Target, an oyster (Ostreidae) C1q domain-containing protein, possibly just one domain of it: MKFLVCLSLFSFAVSSPLEQVKGIDNYFPTSFVRAAGNHGHHHVTPTDKFVGFSAGLTKMLKTNDTDLVVYDRVFLNMGNGYDSSTGVFTCPNAGTYAFLVHGVSTATSQLNLDIYRNNNYTVSVFAHVNNGYASGHQSIILQLDQQDVVYVQGRGANSMYGANHEVYSTFSGFLVAPTALPASNPNQGVIG

Starting minibinder, 63 residues: MTKSEKLVLELFELMAEKDAVSIEISKKEEMTKEDKKEMHKVFDKILEVMKKLYEAYEEEAKQ

Predicted starting complex, target first:
């Protein structure tokens, strides 16, 4: 009975997140940029936009030691929090976020990845098979402040499968409920 | 429930569905063509719902 992370998924409060949104690949040919402002400005404001990203591997990737997993294909980047040059999500709006990591190892390898929030370990993705490709997953709900980072770090040697039309290793995240607990108001937010 | 709240619930259901596909793959020595197809199908649904959620957030912000 220990799914602390998974069991907190049902509380929602919705208010407006923000960021400029881009979706550029074959799944989402149109990006939405919400211009906010009563003065005819067509730019995204922090408080009015959904935040969500999805990225995946299109190439074989090897990690060692504590290499970050850099997901090179960006399917969605609403709020522009995910940086495909570093593999790091930077939180544009404070709130409660869900993160999903799926991975597929190359044959006879194992999958051993860690999800980090800032410099702190949270949970791992682990999968091992005796023969074939190991497939593993993990989800976590995190309460983030603006500028908090979330990323996937390899633990030791990993060999992850990826190809242009065979994307199976993915990293996604989305805003579940905007609003972090404010320092001066302790009853803000999560349904008890 | 609001439209965005319903869509967030749908995302959680799809997260569980994607996890279930991964578990089924883990029971096998190799990923089949059907496993690969199912993984992509679930992932595409997640992306579609995230786009709808963006639209719902915009719509609800005007109210």
């Amino acid at each position: 009975m220990k799914f602390l992370v998974c069991l907190s998924l049902f509380s929602f409060a919705v208010s407006s997140p923000l960021e400029q949104v881009k979706g550029i690949d074959n799944y989402f040919p149109t990006s939405f940029v919400r211009a906010a402002g009563n003065h005819g400005h067509h730019h995204v404001t922090p408080t009015d936009k959904f935040v969500g990203f999805s990225a995946g591997l299109t190439k074989m990737l090897k990690t060692n030691d504590t290499d970050l997993v850099v997901y090179d294909r960006v399917f969605l980047n609403m709020g522009n929090g995910y940086d495909s040059s570093t593999g790091v999500f930077t939180c544009p709006n404070a709130g409660t976020y869900a993160f999903l990591v799926h991975g597929v190892s190359t044959a006879t390898s194992q999958l051993n990845l860690d999800i980090y929030r800032n410099n702190n370990y949270t949970v791992s993705v682990f999968a091992h098979v005796n023969n074939g490709y190991a497939s593993g997953h993990q989800s976590i709900i995190l309460q983030l402040d603006q500028q908090d980072v979330v990323y996937v770090q390899g633990r030791g040697a990993n060999s992850m499968y990826g190809a242009n039309h065979e994307v199976y290793s993915t990293f996604s995240g989305f805003l579940v409920a905007p609003t972090a607990l404010p320092a001066s108001n302790p009853n803000q937010g999560v349904i008890g | 429930m609001t439209k965005s709240e319903k869509l967030v619930l749908e995302l959680f259901e799809l997260m569980a569905e994607k996890d279930a596909v991964s578990i089924e793959i883990s029971k096998k020595e190799e990923m089949t063509k059907e496993d690969k197809k199912e993984m992509h199908k679930v992932f595409d649904k997640i992306l579609e719902v995230m786009k709808k959620l963006y639209e719902a957030y915009e719509e609800e912000a005007k109210q």

The binder laid two helices across a site made mostly of strands. One end was hydrophobic, around target Phe50, Leu76, Leu100 and Phe174, and the other more polar, around His102, His137, Glu166 and Tyr168. Binding was never measured, so all structures and outcomes here are computed predictions.

Trial 1 changed binder tyrosine 54 to asparagine in helix 2, where the ring had rested against target Lys49, Phe50 and Met78. It scored below the start. The shorter side chain lost Lys49, the binder shifted, and its Glu58 lost a salt bridge to that lysine, suggesting the ring had steadied this end.

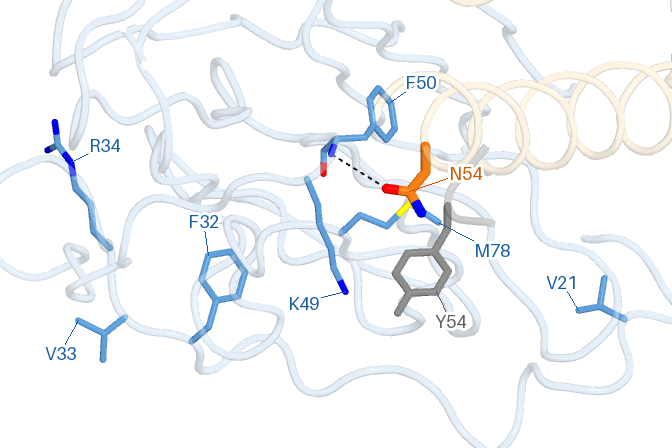
Tyrosine 54 (gray, old) to asparagine (orange, new), with target Lys49, Phe50 and Met78 in blue. Throughout, dashed lines are the polar contacts of just the one model drawn; a bond that most other predictions lack is treated as absent in the text.

Trial 2 changed histidine 40 to isoleucine where helix 2 met target Glu166, Val167 and Tyr168. This scored below the start. Isoleucine found no lasting contact and the binder moved, so a branched hydrocarbon probably suited this partly polar loop poorly.

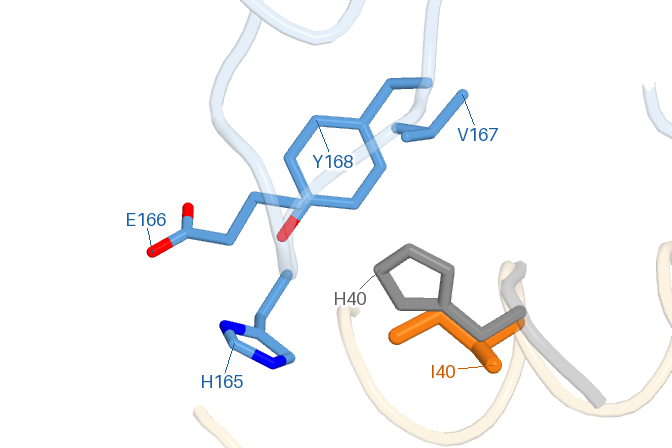
Histidine 40 to isoleucine, beside target Glu166, Val167 and Tyr168.

Trial 3 combined serine 4 to isoleucine, methionine 15 to arginine, aspartate 19 to asparagine and phenylalanine 43 to leucine. Ser4 had no regular partner, while Met15 had touched target Leu100 and Phe174, Asp19 target His137, and Phe43 target Ser54, Phe75 and Thr170. The variant scored far below the start and could not be placed reliably. Burying arginine's charge was one plausible cause.

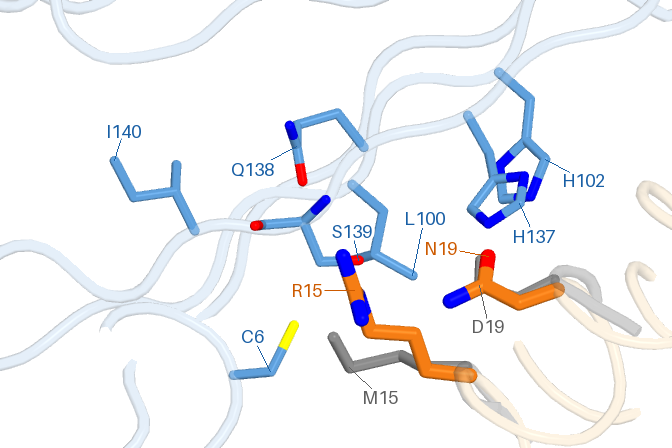
Methionine 15 to arginine and aspartate 19 to asparagine, overlaid on the earlier pose near target Leu100 and His137.

Trial 4 changed lysine 18 to tyrosine, glutamate 30 to lysine, lysine 51 to tyrosine and tyrosine 54 to glutamine. Lys18 had hydrogen-bonded to target His102 and Thr170, Glu30 had no steady contact, and Lys51 and Tyr54 shared target Met78. It scored below the start. Both new tyrosines found contacts, but Gln54 and Glu58 lost target Lys49, which may have outweighed those gains.

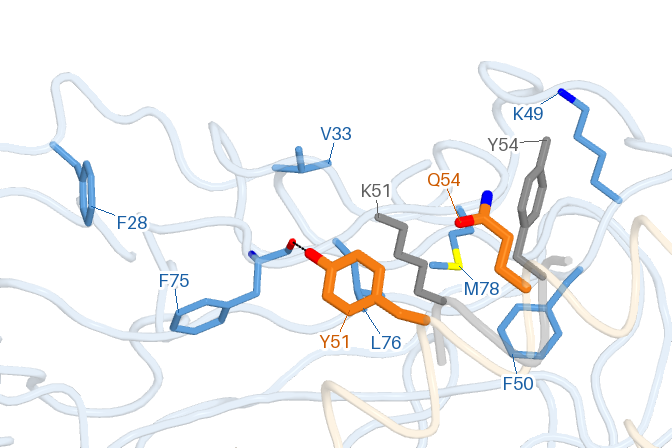
Tyrosine 54 to glutamine and lysine 51 to tyrosine, near target Lys49, Phe50, Leu76 and Met78.

Trial 5 changed methionine 39 to tryptophan in helix 2, where methionine had only grazed target Ser135 and Tyr168. It scored above the start and became the best design so far. Trp39 hydrogen-bonded to target His102 and pressed against it, Tyr168 and Thr170. The large ring apparently filled underused space, offsetting hydrogen bonds lost by binder Lys18 and Ser22.

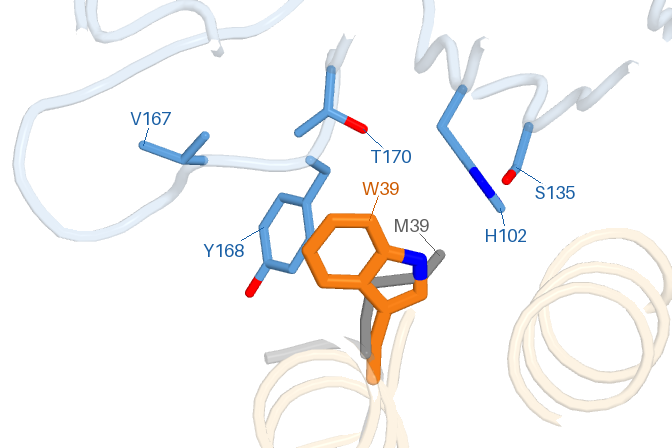
Methionine 39 to tryptophan, among target His102, Tyr168 and Thr170.

Trial 6, with Trp39 carried forward, changed serine 26 to lysine in helix 1, which here brushed target Val129 and Ser135. The result scored below the best design so far. Lysine made only glancing contacts, and binder Ser22 and Trp39 lost packing against target His102 and Thr170, respectively. Perhaps its length disturbed the fit nearby.

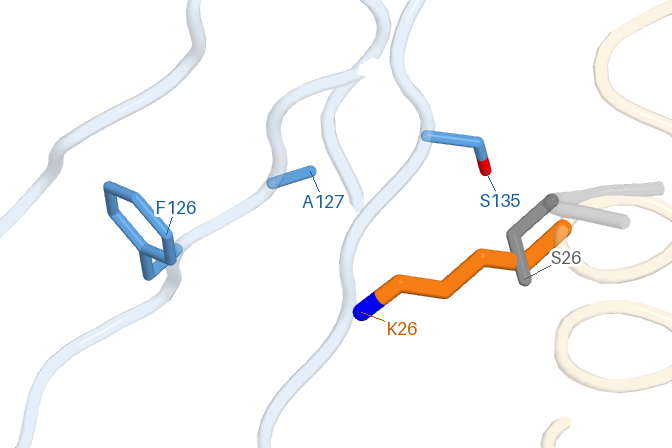
Serine 26 to lysine, near target Phe126, Ala127 and Ser135.

Trial 7 changed leucine 53 to phenylalanine where helix 2 leaned on target Phe50. It scored far below the best design so far, with no dependable placement. The rigid ring may have been too bulky.

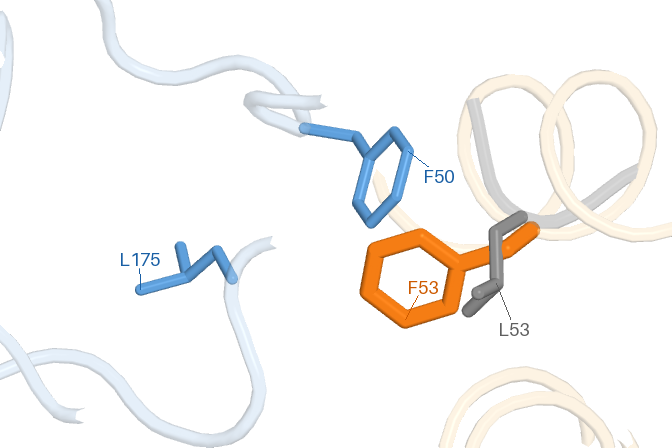
Leucine 53 to phenylalanine, overlaid on the earlier pose beside target Phe50 and Leu175.

Trial 8 combined methionine 15 to arginine, isoleucine 25 to valine, phenylalanine 43 to alanine and methionine 50 to isoleucine. Ile25 had skimmed target Ser135, while the others covered hydrophobic target residues including Leu100, Phe75 and Phe53. This scored far below the best design so far, and its position on the target was uncertain. Adding charge while removing a ring likely undermined the hydrophobic core.

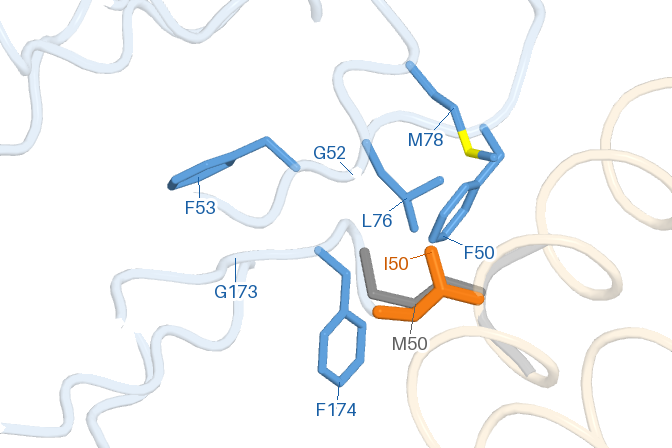
Methionine 50 to isoleucine, overlaid on the earlier pose near target Phe50, Gly52, Phe53 and Leu76.

Trial 9 changed serine 26 to aspartate, lysine 36 to aspartate, phenylalanine 43 to leucine and lysine 51 to arginine. Their target partners had included, respectively, Ser135 (faintly), Glu166 (a salt bridge), Phe75 and Met78. The set scored far below the best design so far. In a shifted pose, Asp36 traded the bridge for a hydrogen bond to target Tyr168, Leu43 hardly reached target Phe75, and Arg51 disengaged. Charge repulsion and lost packing could both have contributed.

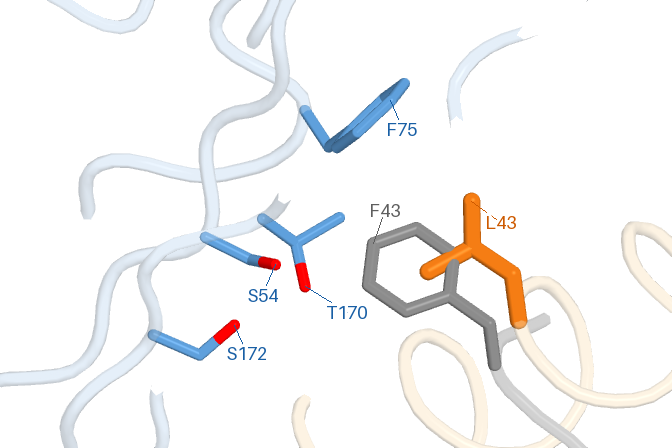
Phenylalanine 43 to leucine, near target Phe75 and Thr170.

Trial 10 changed leucine 11 to glutamate, methionine 15 to glutamate, lysine 36 to leucine and phenylalanine 43 to tryptophan. The first two had covered target Phe174, Lys36 had paired with target Glu166, and Phe43 had met target Phe75. It scored far below the best design so far, giving no trustworthy complex. Acids facing a hydrophobic patch were likely costly, though no mutation was isolated.

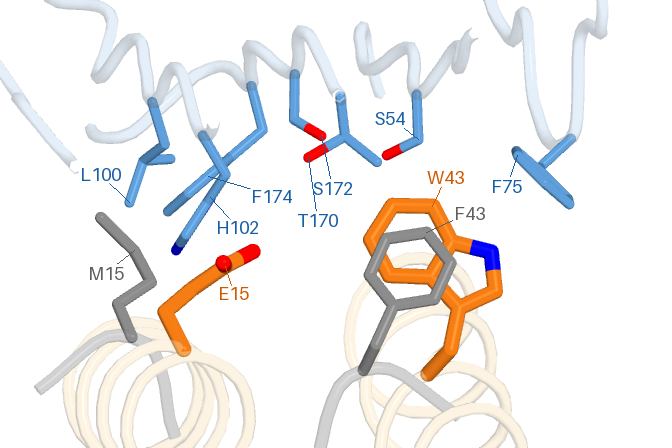
Phenylalanine 43 to tryptophan and methionine 15 to glutamate, near target Phe75, Leu100 and Phe174.

Trial 11 changed serine 22 to asparagine in helix 1. Serine had touched target His102 and His137, hydrogen-bonding to the former. The mutation scored above the best design so far and was kept alongside Trp39. Asn22 touched both histidines without that bond, binder Tyr57 gained target Lys49, and binder Asp19 lost packing against target His137. These contacts did not clearly explain the gain.

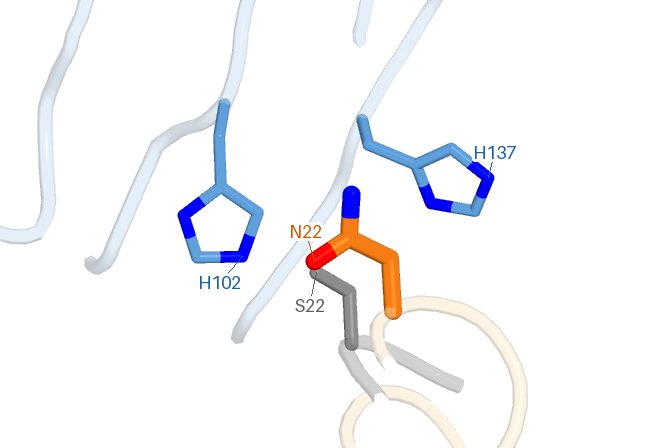
Serine 22 to asparagine, beside target His102 and His137.

Trial 12 combined phenylalanine 12 to methionine, tryptophan 39 to tyrosine, histidine 40 to threonine and glutamate 58 to aspartate. Their respective target partners had included Ile141, His102, Tyr168 and Lys49. The variant scored below the best design so far. The binder shifted, Met12 lost target Ile141, and Thr40 scarcely reached target Tyr168. Tyr39's new hydrogen bonds and Asp58's retained salt bridge apparently did not compensate.

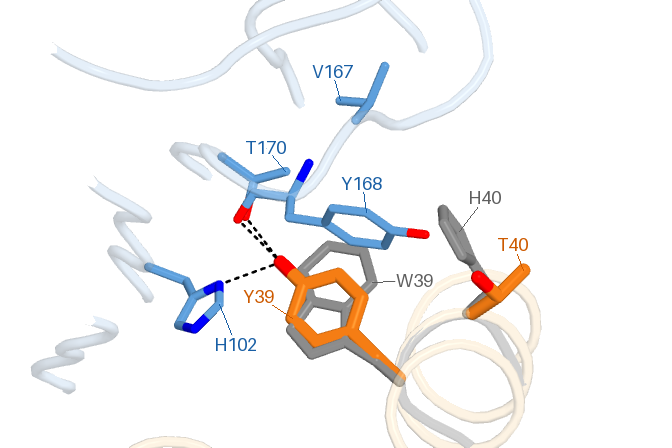
Tryptophan 39 to tyrosine and histidine 40 to threonine near target His102, Tyr168 and Thr170, with the old binder overlaid on the new pose.

Trial 13 changed valine 8 to leucine and isoleucine 25 to tyrosine in helix 1, plus glutamate 29 to phenylalanine and glutamate 30 to leucine in the loop. Val8 had touched target Val176, Ile25 had grazed target Ser135, and the glutamates had engaged target Asn131 and Tyr133. It scored far below the best design so far. Contacts thinned at every mutated position, and residue 29 lost its backbone hydrogen bond to target Tyr133. Hydrophobic residues may have reshaped the loop.

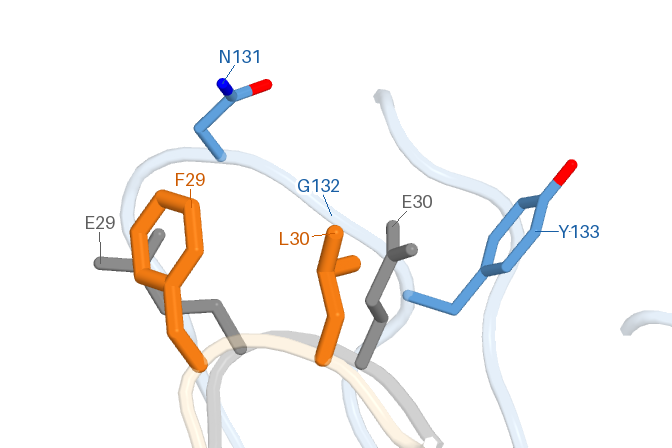
Glutamate 29 to phenylalanine and glutamate 30 to leucine near target Asn131 and Tyr133, with the old binder overlaid on the new pose.

Trial 14 changed valine 8 to threonine, opposite target Val176. It scored about level with the best design so far and was not kept. Threonine preserved the contact, probably because its shape resembles valine's.

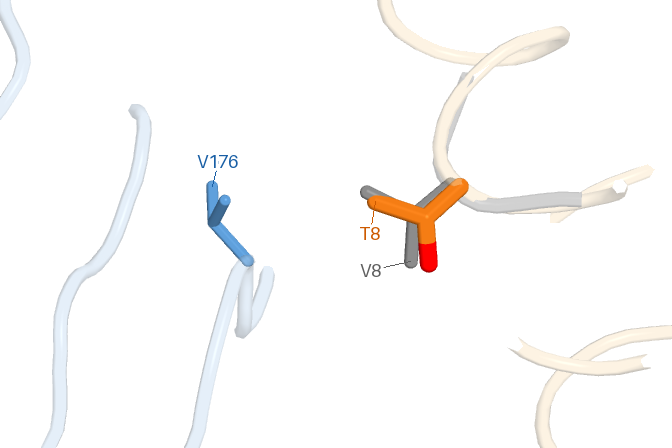
Valine 8 to threonine beside target Val176, with the old binder overlaid on the new pose.

Trial 15 changed leucine 53 to lysine at its contact with target Phe50. This scored far below the best design so far. Lysine still reached that ring, but binder Met50 lost target Gly52 and Phe53. Those losses had been harmless in trial 14, making charge beside a hydrophobic surface the likelier cause.

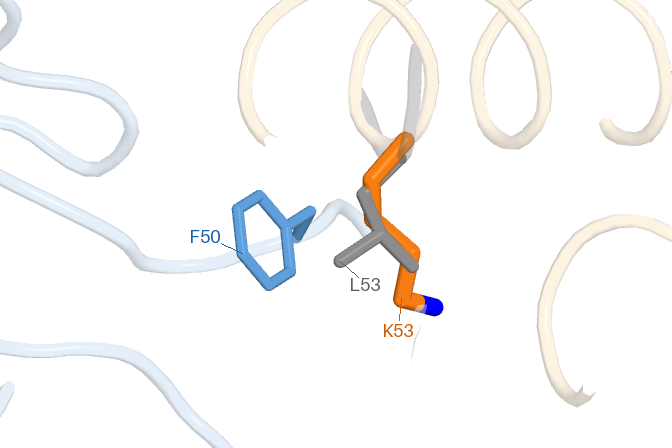
Leucine 53 to lysine, beside target Phe50.

Trial 16 combined lysine 18 to tryptophan, histidine 40 to asparagine, leucine 53 to valine and tyrosine 54 to glutamate. Lys18 by then had no steady partner, His40 hydrogen-bonded to target Tyr168, Leu53 touched target Phe50, and Tyr54 met target Lys49, Phe50 and Met78. The set scored above the best design so far and was kept. Trp18 settled against target Leu100 and His102, Asn40 retained the hydrogen bond, and Val53 and Glu54 still touched target Phe50. The new ring may have outweighed the contacts that Glu54 and Glu58 lost with target Lys49, but no mutation was tested alone.

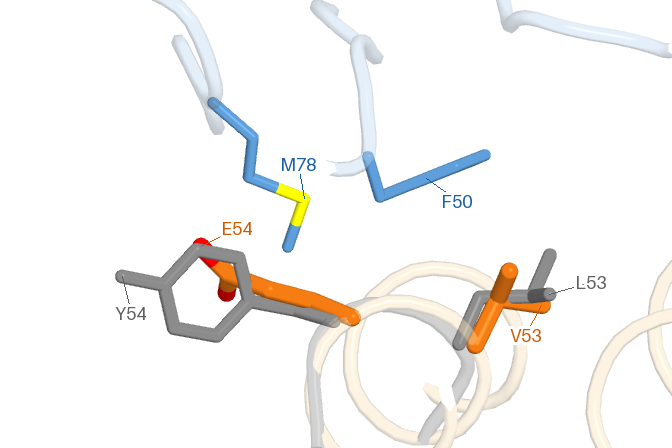
Tyrosine 54 to glutamate and leucine 53 to valine near target Phe50 and Met78, with the old binder overlaid on the new pose.

That design was the overall best, scoring far above the start with a confidently predicted interface. It carried Trp18, Asn22, Trp39, Asn40, Val53 and Glu54: MTKSEKLVLELFELMAEWDAVNIEISKKEEMTKEDKKEWNKVFDKILEVMKKVEEAYEEEAKQ

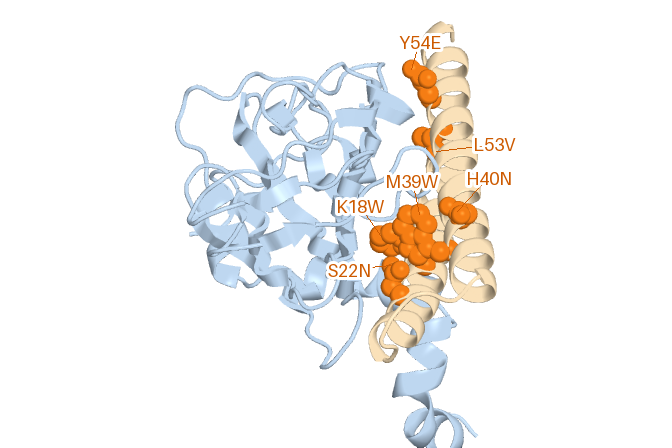
The final complex, with the target pale blue, the binder pale orange and the mutated side chains as orange spheres.

The predictions favored a hydrophobic face of binder Leu11, Phe12, Met15, Phe43, Leu47 and Met50 over the target's strands. Around target His102, they favored binder Trp39 and Asn22, each supported by a single mutation, with Trp18 supported only in combination. The best designs also kept histidine or asparagine at binder position 40 for target Tyr168, Lys36 opposite target Glu166, a polar loop against target Tyr133, and leucine or valine at 53 for target Phe50.

In the binder, the predictions disfavored phenylalanine or lysine at 53, isoleucine at 40, lysine at 26 and asparagine at 54, although tyrosine at 54 was not essential. Charges at 11 or 15, replacements for Phe43 and a hydrophobic loop also looked worth avoiding, though that evidence came only from combined mutations.